# Fitting a nanobody to a bacterial TUDOR domain

How does a binder grip a surface that is largely comfortable in water? This site on a bacterial hypervirulence associated protein TUDOR domain-containing protein mixes glutamates, histidines and lysines with small nonpolar patches. Covering those patches can pay, but polar groups buried along the way need new partners.

All structures and binding changes here are computed, and none is measured in the lab.

The target: MTKNLKKGDQVEWNSPQGEVKGTVEKKLTEPTDIKGHHVAASQDNPEYLVESDKTGKEAAHHPESLTKIDED

The starting nanobody: EVQLVESGGGLVQPGGSLRLSCAASGRTFSRASFGWFRQAPGKGRELVASIEPFPFPTYYPDSVEGRFTISRDNAKRMVYLQMNSLRAEDTAVYYCAAFLNSGGGSSETYWGQGTQVTVSS

Folding the sequences together gives this model.
Amino acid sequence: MTKNLKKGDQVEWNSPQGEVKGTVEKKLTEPTDIKGHHVAASQDNPEYLVESDKTGKEAAHHPESLTKIDED
Amino acid sequence: EVQLVESGGGLVQPGGSLRLSCAASGRTFSRASFGWFRQAPGKGRELVASIEPFPFPTYYPDSVEGRFTISRDNAKRMVYLQMNSLRAEDTAVYYCAAFLNSGGGSSETYWGQGTQVTVSS
């Protein structure tokens, strides 16, 4: 289940660029303002900051939008 | 369910600018990745801009980088494409697309109807 992600986990999602893989960088559990934008995360509705392997850029994703990539 | 409605297309001279808008319905807007795609007659559909959820990282192919800018407004549930320095080769039908994922490994892609952009003297 993607709700239990942690820093370093490999995840994937479908994007306009195709299937993109990335690394979980941080769990967001409190409302956060980043670059003038508000992220409404909470303990009950956490979001994950994920770095894209394709672009090197980070985005906040809901856990239900991510699929954890299992090792072998 | 997500519905997407594009607007803002039209006829413009080379070197001109247009701003396309994409209105998205549904409560999953903030979770979606969005892309603008275009399809010229006799060609395949190609990605021209993409934007991820907050903090909204973007990607552009070389053909439009520096000329096109994608943006999103989660409060208004709008996605925009600002097109500057337009060229004849930018003539195409432009589509807004939303990319949604479920935690069960399911993914969904939603497309709008398209809006025609014509760059001609």

Numbering runs sequentially along each chain, without an antibody scheme. Each candidate mutates the template, meaning the best design so far.

## Y59->V

In the nanobody's CDR2, Y59 rests against target Q17. Is Y59->V predicted to be tolerated without loss of affinity? Yes, with affinity about unchanged. Valine keeps that contact and adds target T55, so the aromatic ring seems dispensable. The starting design remains the template.

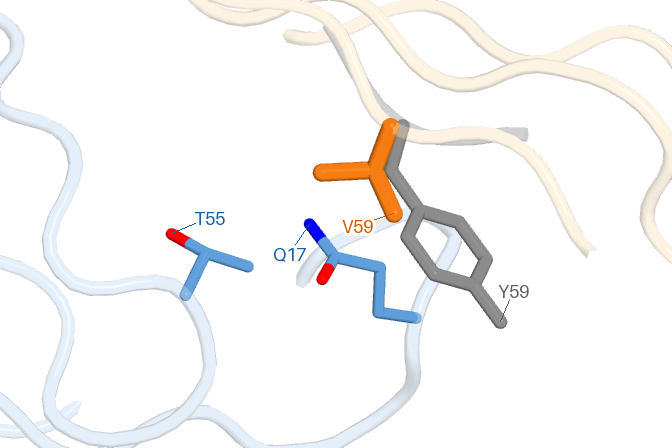
Y59->V beside target Q17 and T55, with the old side chain gray, the new one orange and target residues blue. These views use one predicted model apiece and draw its polar contacts as dashes; only those that persist from model to model count as bonds in the text.

## F56->W

F56, also in CDR2, lies against target H37. Is the F56->W variant predicted to bind more or less avidly than the template? About equally. The model cannot place it confidently, so what the larger ring touches is unknown. Phenylalanine stays.

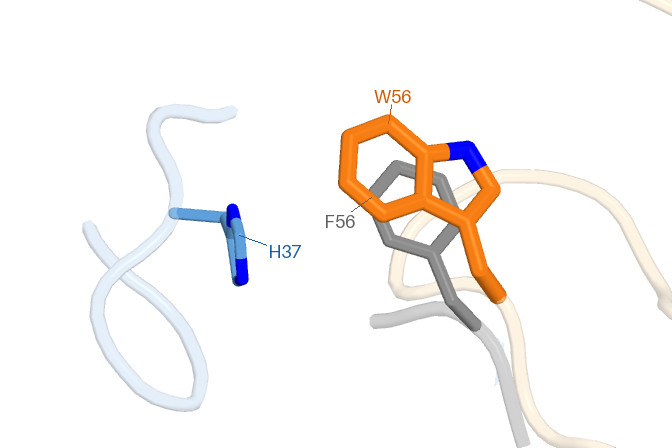
F56->W with target H37.

## F99->I and G105->I

In CDR3, F99 covers target N14, S15 and P16, while G105 grazes target T67. Do F99->I and G105->I make a worse binder? No, predicted binding is about the same. Both isoleucines keep the old contacts, suggesting that an aliphatic side chain can also cover this target loop. Neither is kept.

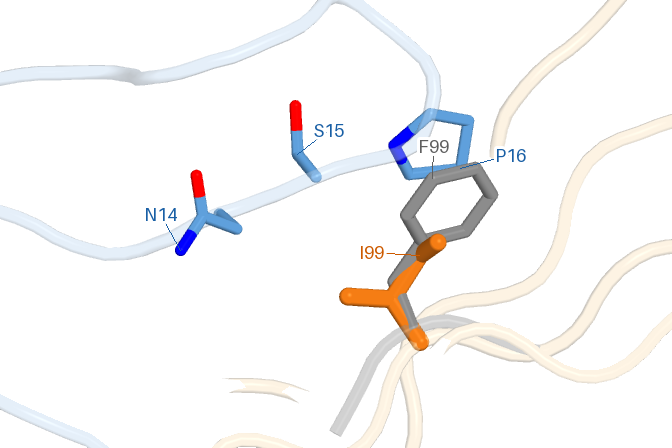
F99->I with target N14, S15 and P16.

## N101->W

N101 in CDR3 touches target N14 and S65 and hydrogen-bonds to the N14 backbone. What is the predicted effect of N101->W? Neutral. The pose is too uncertain to say whether added bulk makes up for the lost amide, and the template stands.

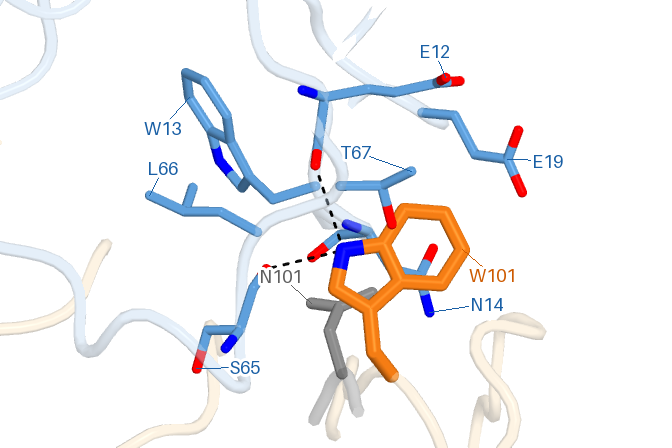
N101->W among target E12, W13, N14, E19, S65, L66 and T67.

## F56->Y and G103->A

The nanobody's F56 meets target H37, and G103 in CDR3 forms a backbone-to-backbone hydrogen bond with target E64. Does predicted affinity survive F56->Y with G103->A? Yes, essentially unchanged. No reliable pose shows how the extra hydroxyl and methyl fit, and both are set aside.

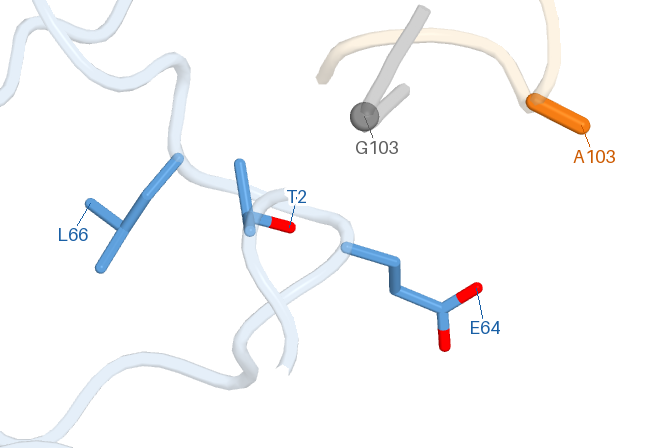
G103->A laid onto the earlier design's pose, with target T2, E64 and L66.

## E108->Q

E108 in CDR3 has no steady contact with the target. Should E108->Q bind more or less avidly? Equally, by prediction. Glutamine finds no lasting partner either, which probably explains why removing the charge matters little. Glutamate stays.

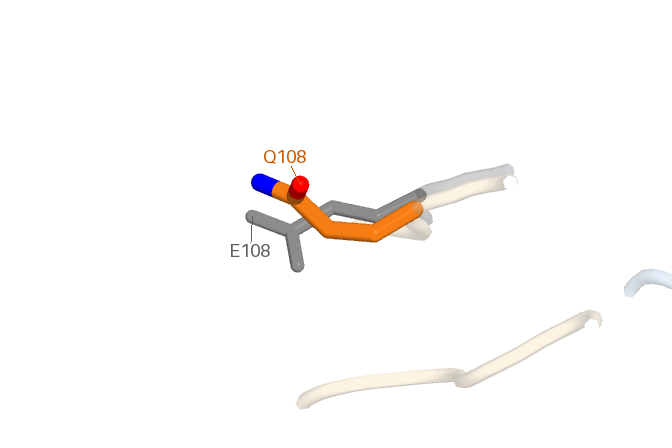
E108->Q, with no target residue close enough to draw.

## R31->Y and F99->S

R31 in CDR1 touches target H62 and forms a salt bridge with target E64, while the nanobody's F99 covers target N14 through P16. Is the binder worse after R31->Y and F99->S? No, it is predicted to bind about as well. That is surprising after losing both a charge and a hydrophobic cover, but the uncertain pose offers no explanation. The template is unchanged.

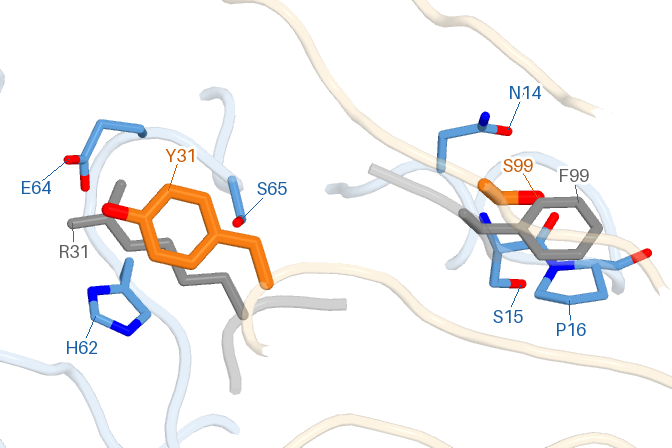
R31->Y and F99->S with target N14, S15, P16, H62, E64 and S65.

## R31->H

This candidate changes only the nanobody's R31, the partner of target H62 and E64. What does R31->H do to predicted binding? Little or nothing. Histidine keeps H62 but loses E64. Elsewhere, binder S50 loses its hydrogen bond to target Q17, and binder N101 leaves target N14 to bond with the target's S65 backbone. The salt bridge seems to contribute little, perhaps because water competes for it. The mutation is not kept.

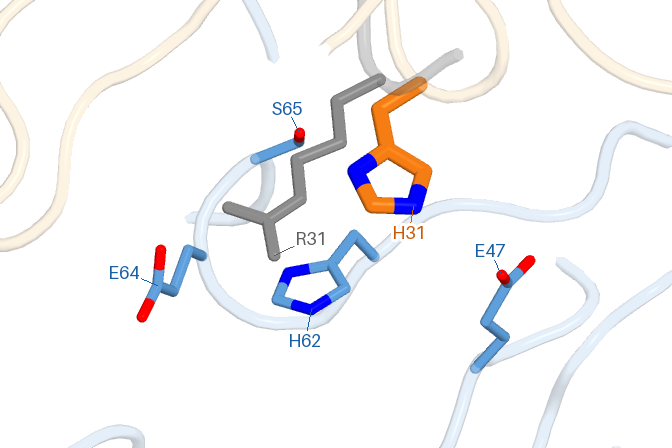
R31->H with target E47, H62, E64 and S65.

## F56->G and T109->V

The nanobody's F56 leans on target H37, and T109 in CDR3 just brushes target N14. Are F56->G and T109->V tolerated together? Yes, predicted affinity holds about level. This hints that the ring is not essential, though the pose is unreliable and the mutations could offset each other. Neither carries forward.

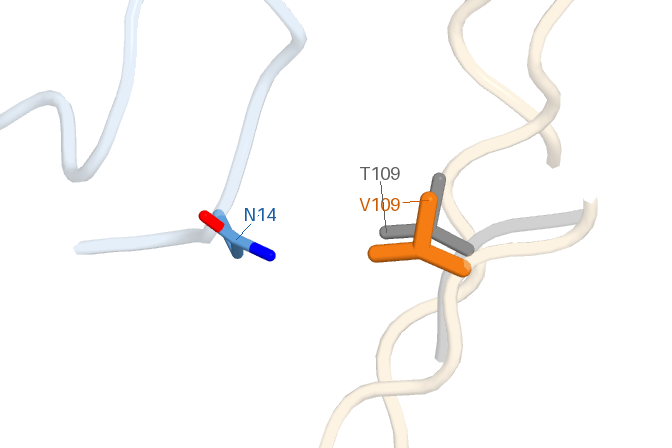
T109->V with target N14.

## P53->V

P53 in CDR2 sits against target H61. Is P53->V expected to bind more or less avidly than the template? More avidly. Valine touches the same histidine, so contacts alone don't explain the gain. Releasing proline's backbone constraint may let the loop settle better against the target strand. This candidate becomes the template.

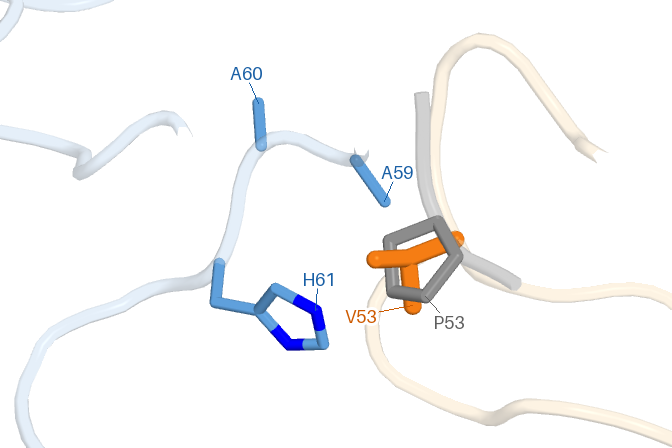
P53->V with target A59, A60 and H61.

## S107->Y

S107 in CDR3 touches target N14. Does S107->Y make a worse binder? No, predicted binding is about the same. Tyrosine still meets only N14, apparently finding no additional surface, and a hydrogen bond from binder R31 to target H62 disappears. The template keeps serine.

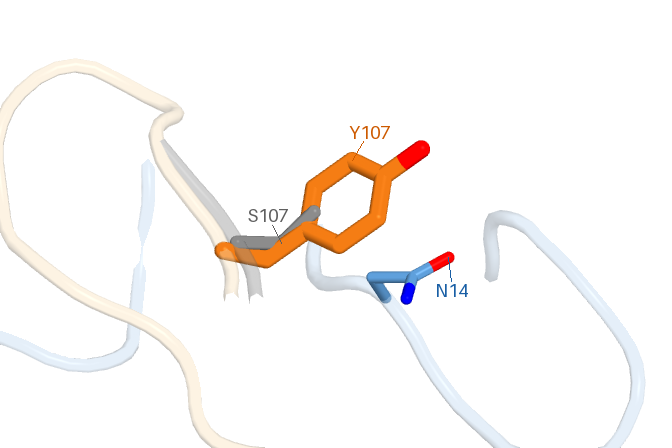
S107->Y with target N14.

## F54->E

F54 in CDR2 packs against target I34, H37 and V39, and its backbone hydrogen-bonds to that of target A60. What is the predicted effect of F54->E? Positive, and strongly so.

Glutamate keeps the backbone bond and the H37 contact, while binder P55 gains target K35 and binder F56, which had slipped off target H37, regains it. A carboxylate may suit this histidine- and lysine-bearing region, although no salt bridge appears. Removing the ring may also let the neighboring residues move closer. This is the new template.

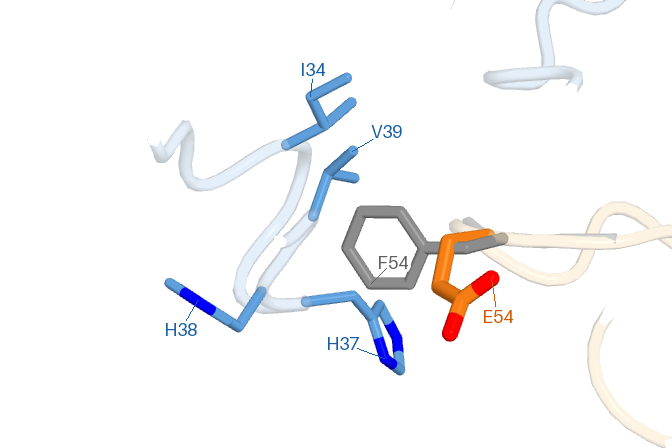
F54->E with target I34, H37, H38 and V39.

## N101->R and S107->Y

In the template's CDR3, N101 touches target S65 and bonds to the target's N14 backbone. Binder S107 touches target N14 and hydrogen-bonds to target E19. Are N101->R and S107->Y tolerated without loss of affinity? Yes, and predicted affinity even improves.

Arginine lies along target S65 and L66, hydrogen-bonding to T67 and the E64 backbone. Tyrosine spreads over target E12, W13, N14 and E19, hydrogen-bonding to E12 and T67. Bonds from binder S50 to target Q17 and binder T109 to target N14 are lost.

The longer side chains plausibly help by covering more surface while satisfying its polar groups. Tyrosine alone was neutral on an earlier template, so the gain could come from arginine, the pairing or the altered CDR2. Both mutations join the template.

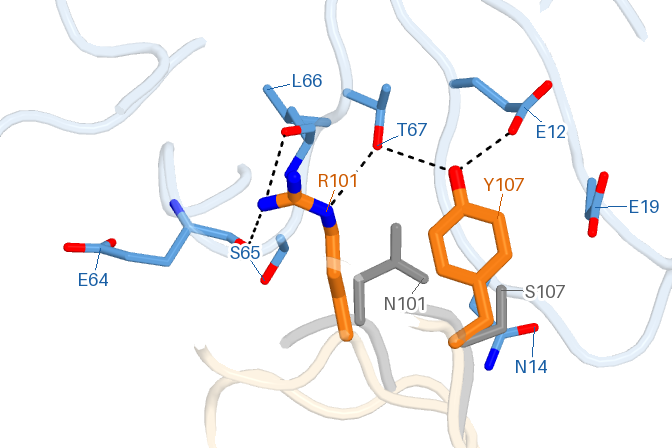
N101->R and S107->Y with target E12, N14, E19, E64, S65, L66 and T67.

## T109->F

The nanobody's T109 now only skims target N14. Is T109->F predicted to bind more or less avidly? Far less avidly, and no dependable pose emerges. Valine, close to threonine in size, was tolerated in an earlier pair, so a bulky ring may crowd CDR3 or change its shape. Threonine stays.

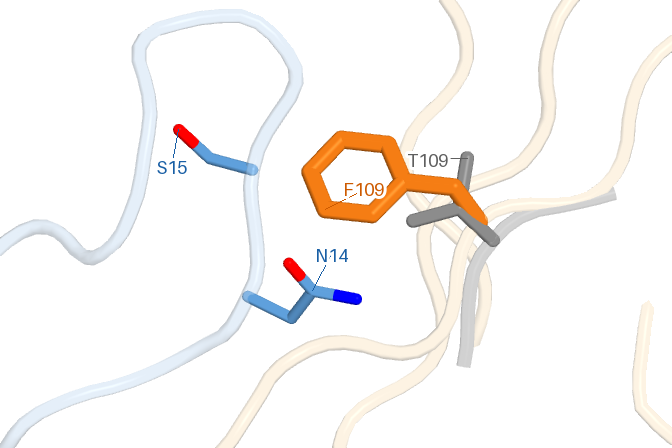
T109->F laid onto the earlier design's pose, with target N14 and S15.

## R31->L and E108->L

The template's R31 touches target H62, and its E108 now hydrogen-bonds through the backbone to target N14. Is the binder worse after R31->L and E108->L? Yes, predicted binding is much worse, and the pose is uncertain. Leucine can make the same backbone bond, so any harm at 108 may come through loop shape. Neither mutation is isolated, and both are dropped.

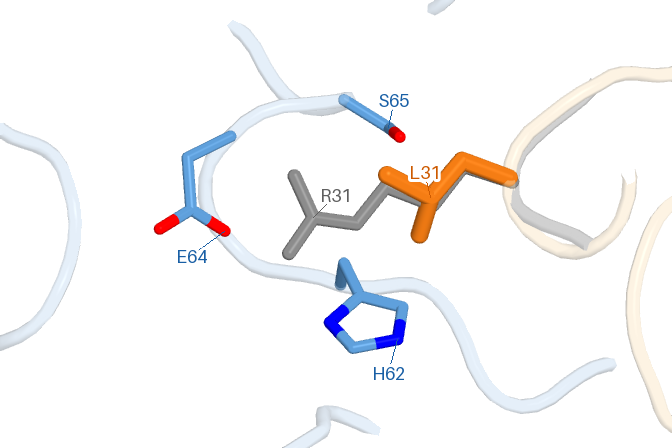
R31->L laid onto the earlier design's pose, with target H62, E64 and S65.

## F34->M and E108->L

F34 in CDR1 barely reaches target P16, while the nanobody's E108 backbone bonds to target N14. What is the predicted effect of F34->M with E108->L? Strongly negative, again without a trustworthy pose. E108->L is shared with the previous candidate, making it the natural suspect, and glutamine's earlier tolerance came before this backbone contact existed. Still, F34->M could itself disturb the nanobody's core. The template stands.

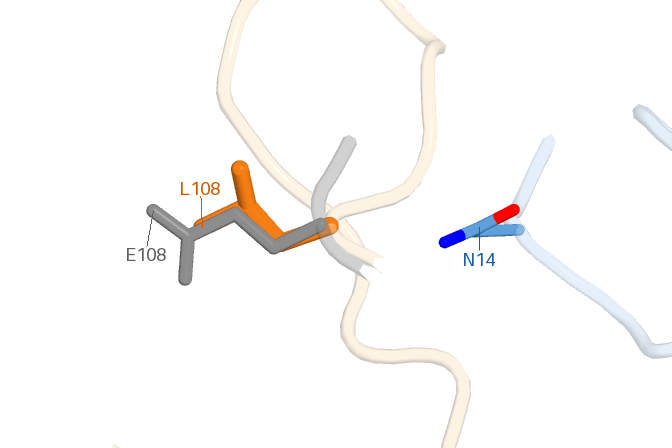
E108->L laid onto the earlier design's pose, with target N14.

## What this target wants

The best design carries P53->V, F54->E, N101->R and S107->Y. It is predicted to bind far better than the start, with a confidently modelled interface.

Its sequence: EVQLVESGGGLVQPGGSLRLSCAASGRTFSRASFGWFRQAPGKGRELVASIEVEPFPTYYPDSVEGRFTISRDNAKRMVYLQMNSLRAEDTAVYYCAAFLRSGGGSYETYWGQGTQVTVSS

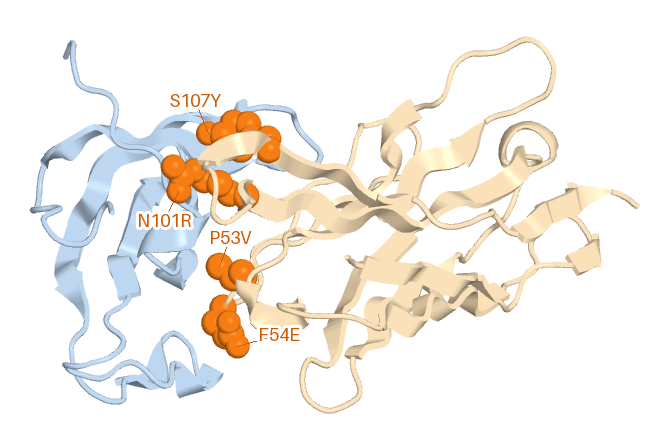
The final complex, with the target pale blue, the binder pale orange and side chains that differ from the start as orange spheres.

In CDR2, the predictions favor valine over proline at 53, against target H61, and above all glutamate over phenylalanine at 54, beside target H37 and V39. Backbone hydrogen bonds from binder E54 and T58 to target A60 and K57 hold this loop along the target strand.

In the middle, the modelled interface covers target P16 with binder F37, L47, S50 and F99, a mostly hydrophobic group. Binder positions 31, 56, 59 and 99 look permissive on the starting design, although several of those poses are uncertain.

In CDR3, the predictions favor large side chains that also hydrogen-bond: arginine at 101 together with tyrosine at 107, spanning target E12 to N14 and E64 to T67. The backbones of binder L100 and E108 hold target N14. The predictions argue against phenylalanine at 109 and, less certainly, leucine at 108, where preserving the loop's shape seems to matter more than adding hydrophobic surface.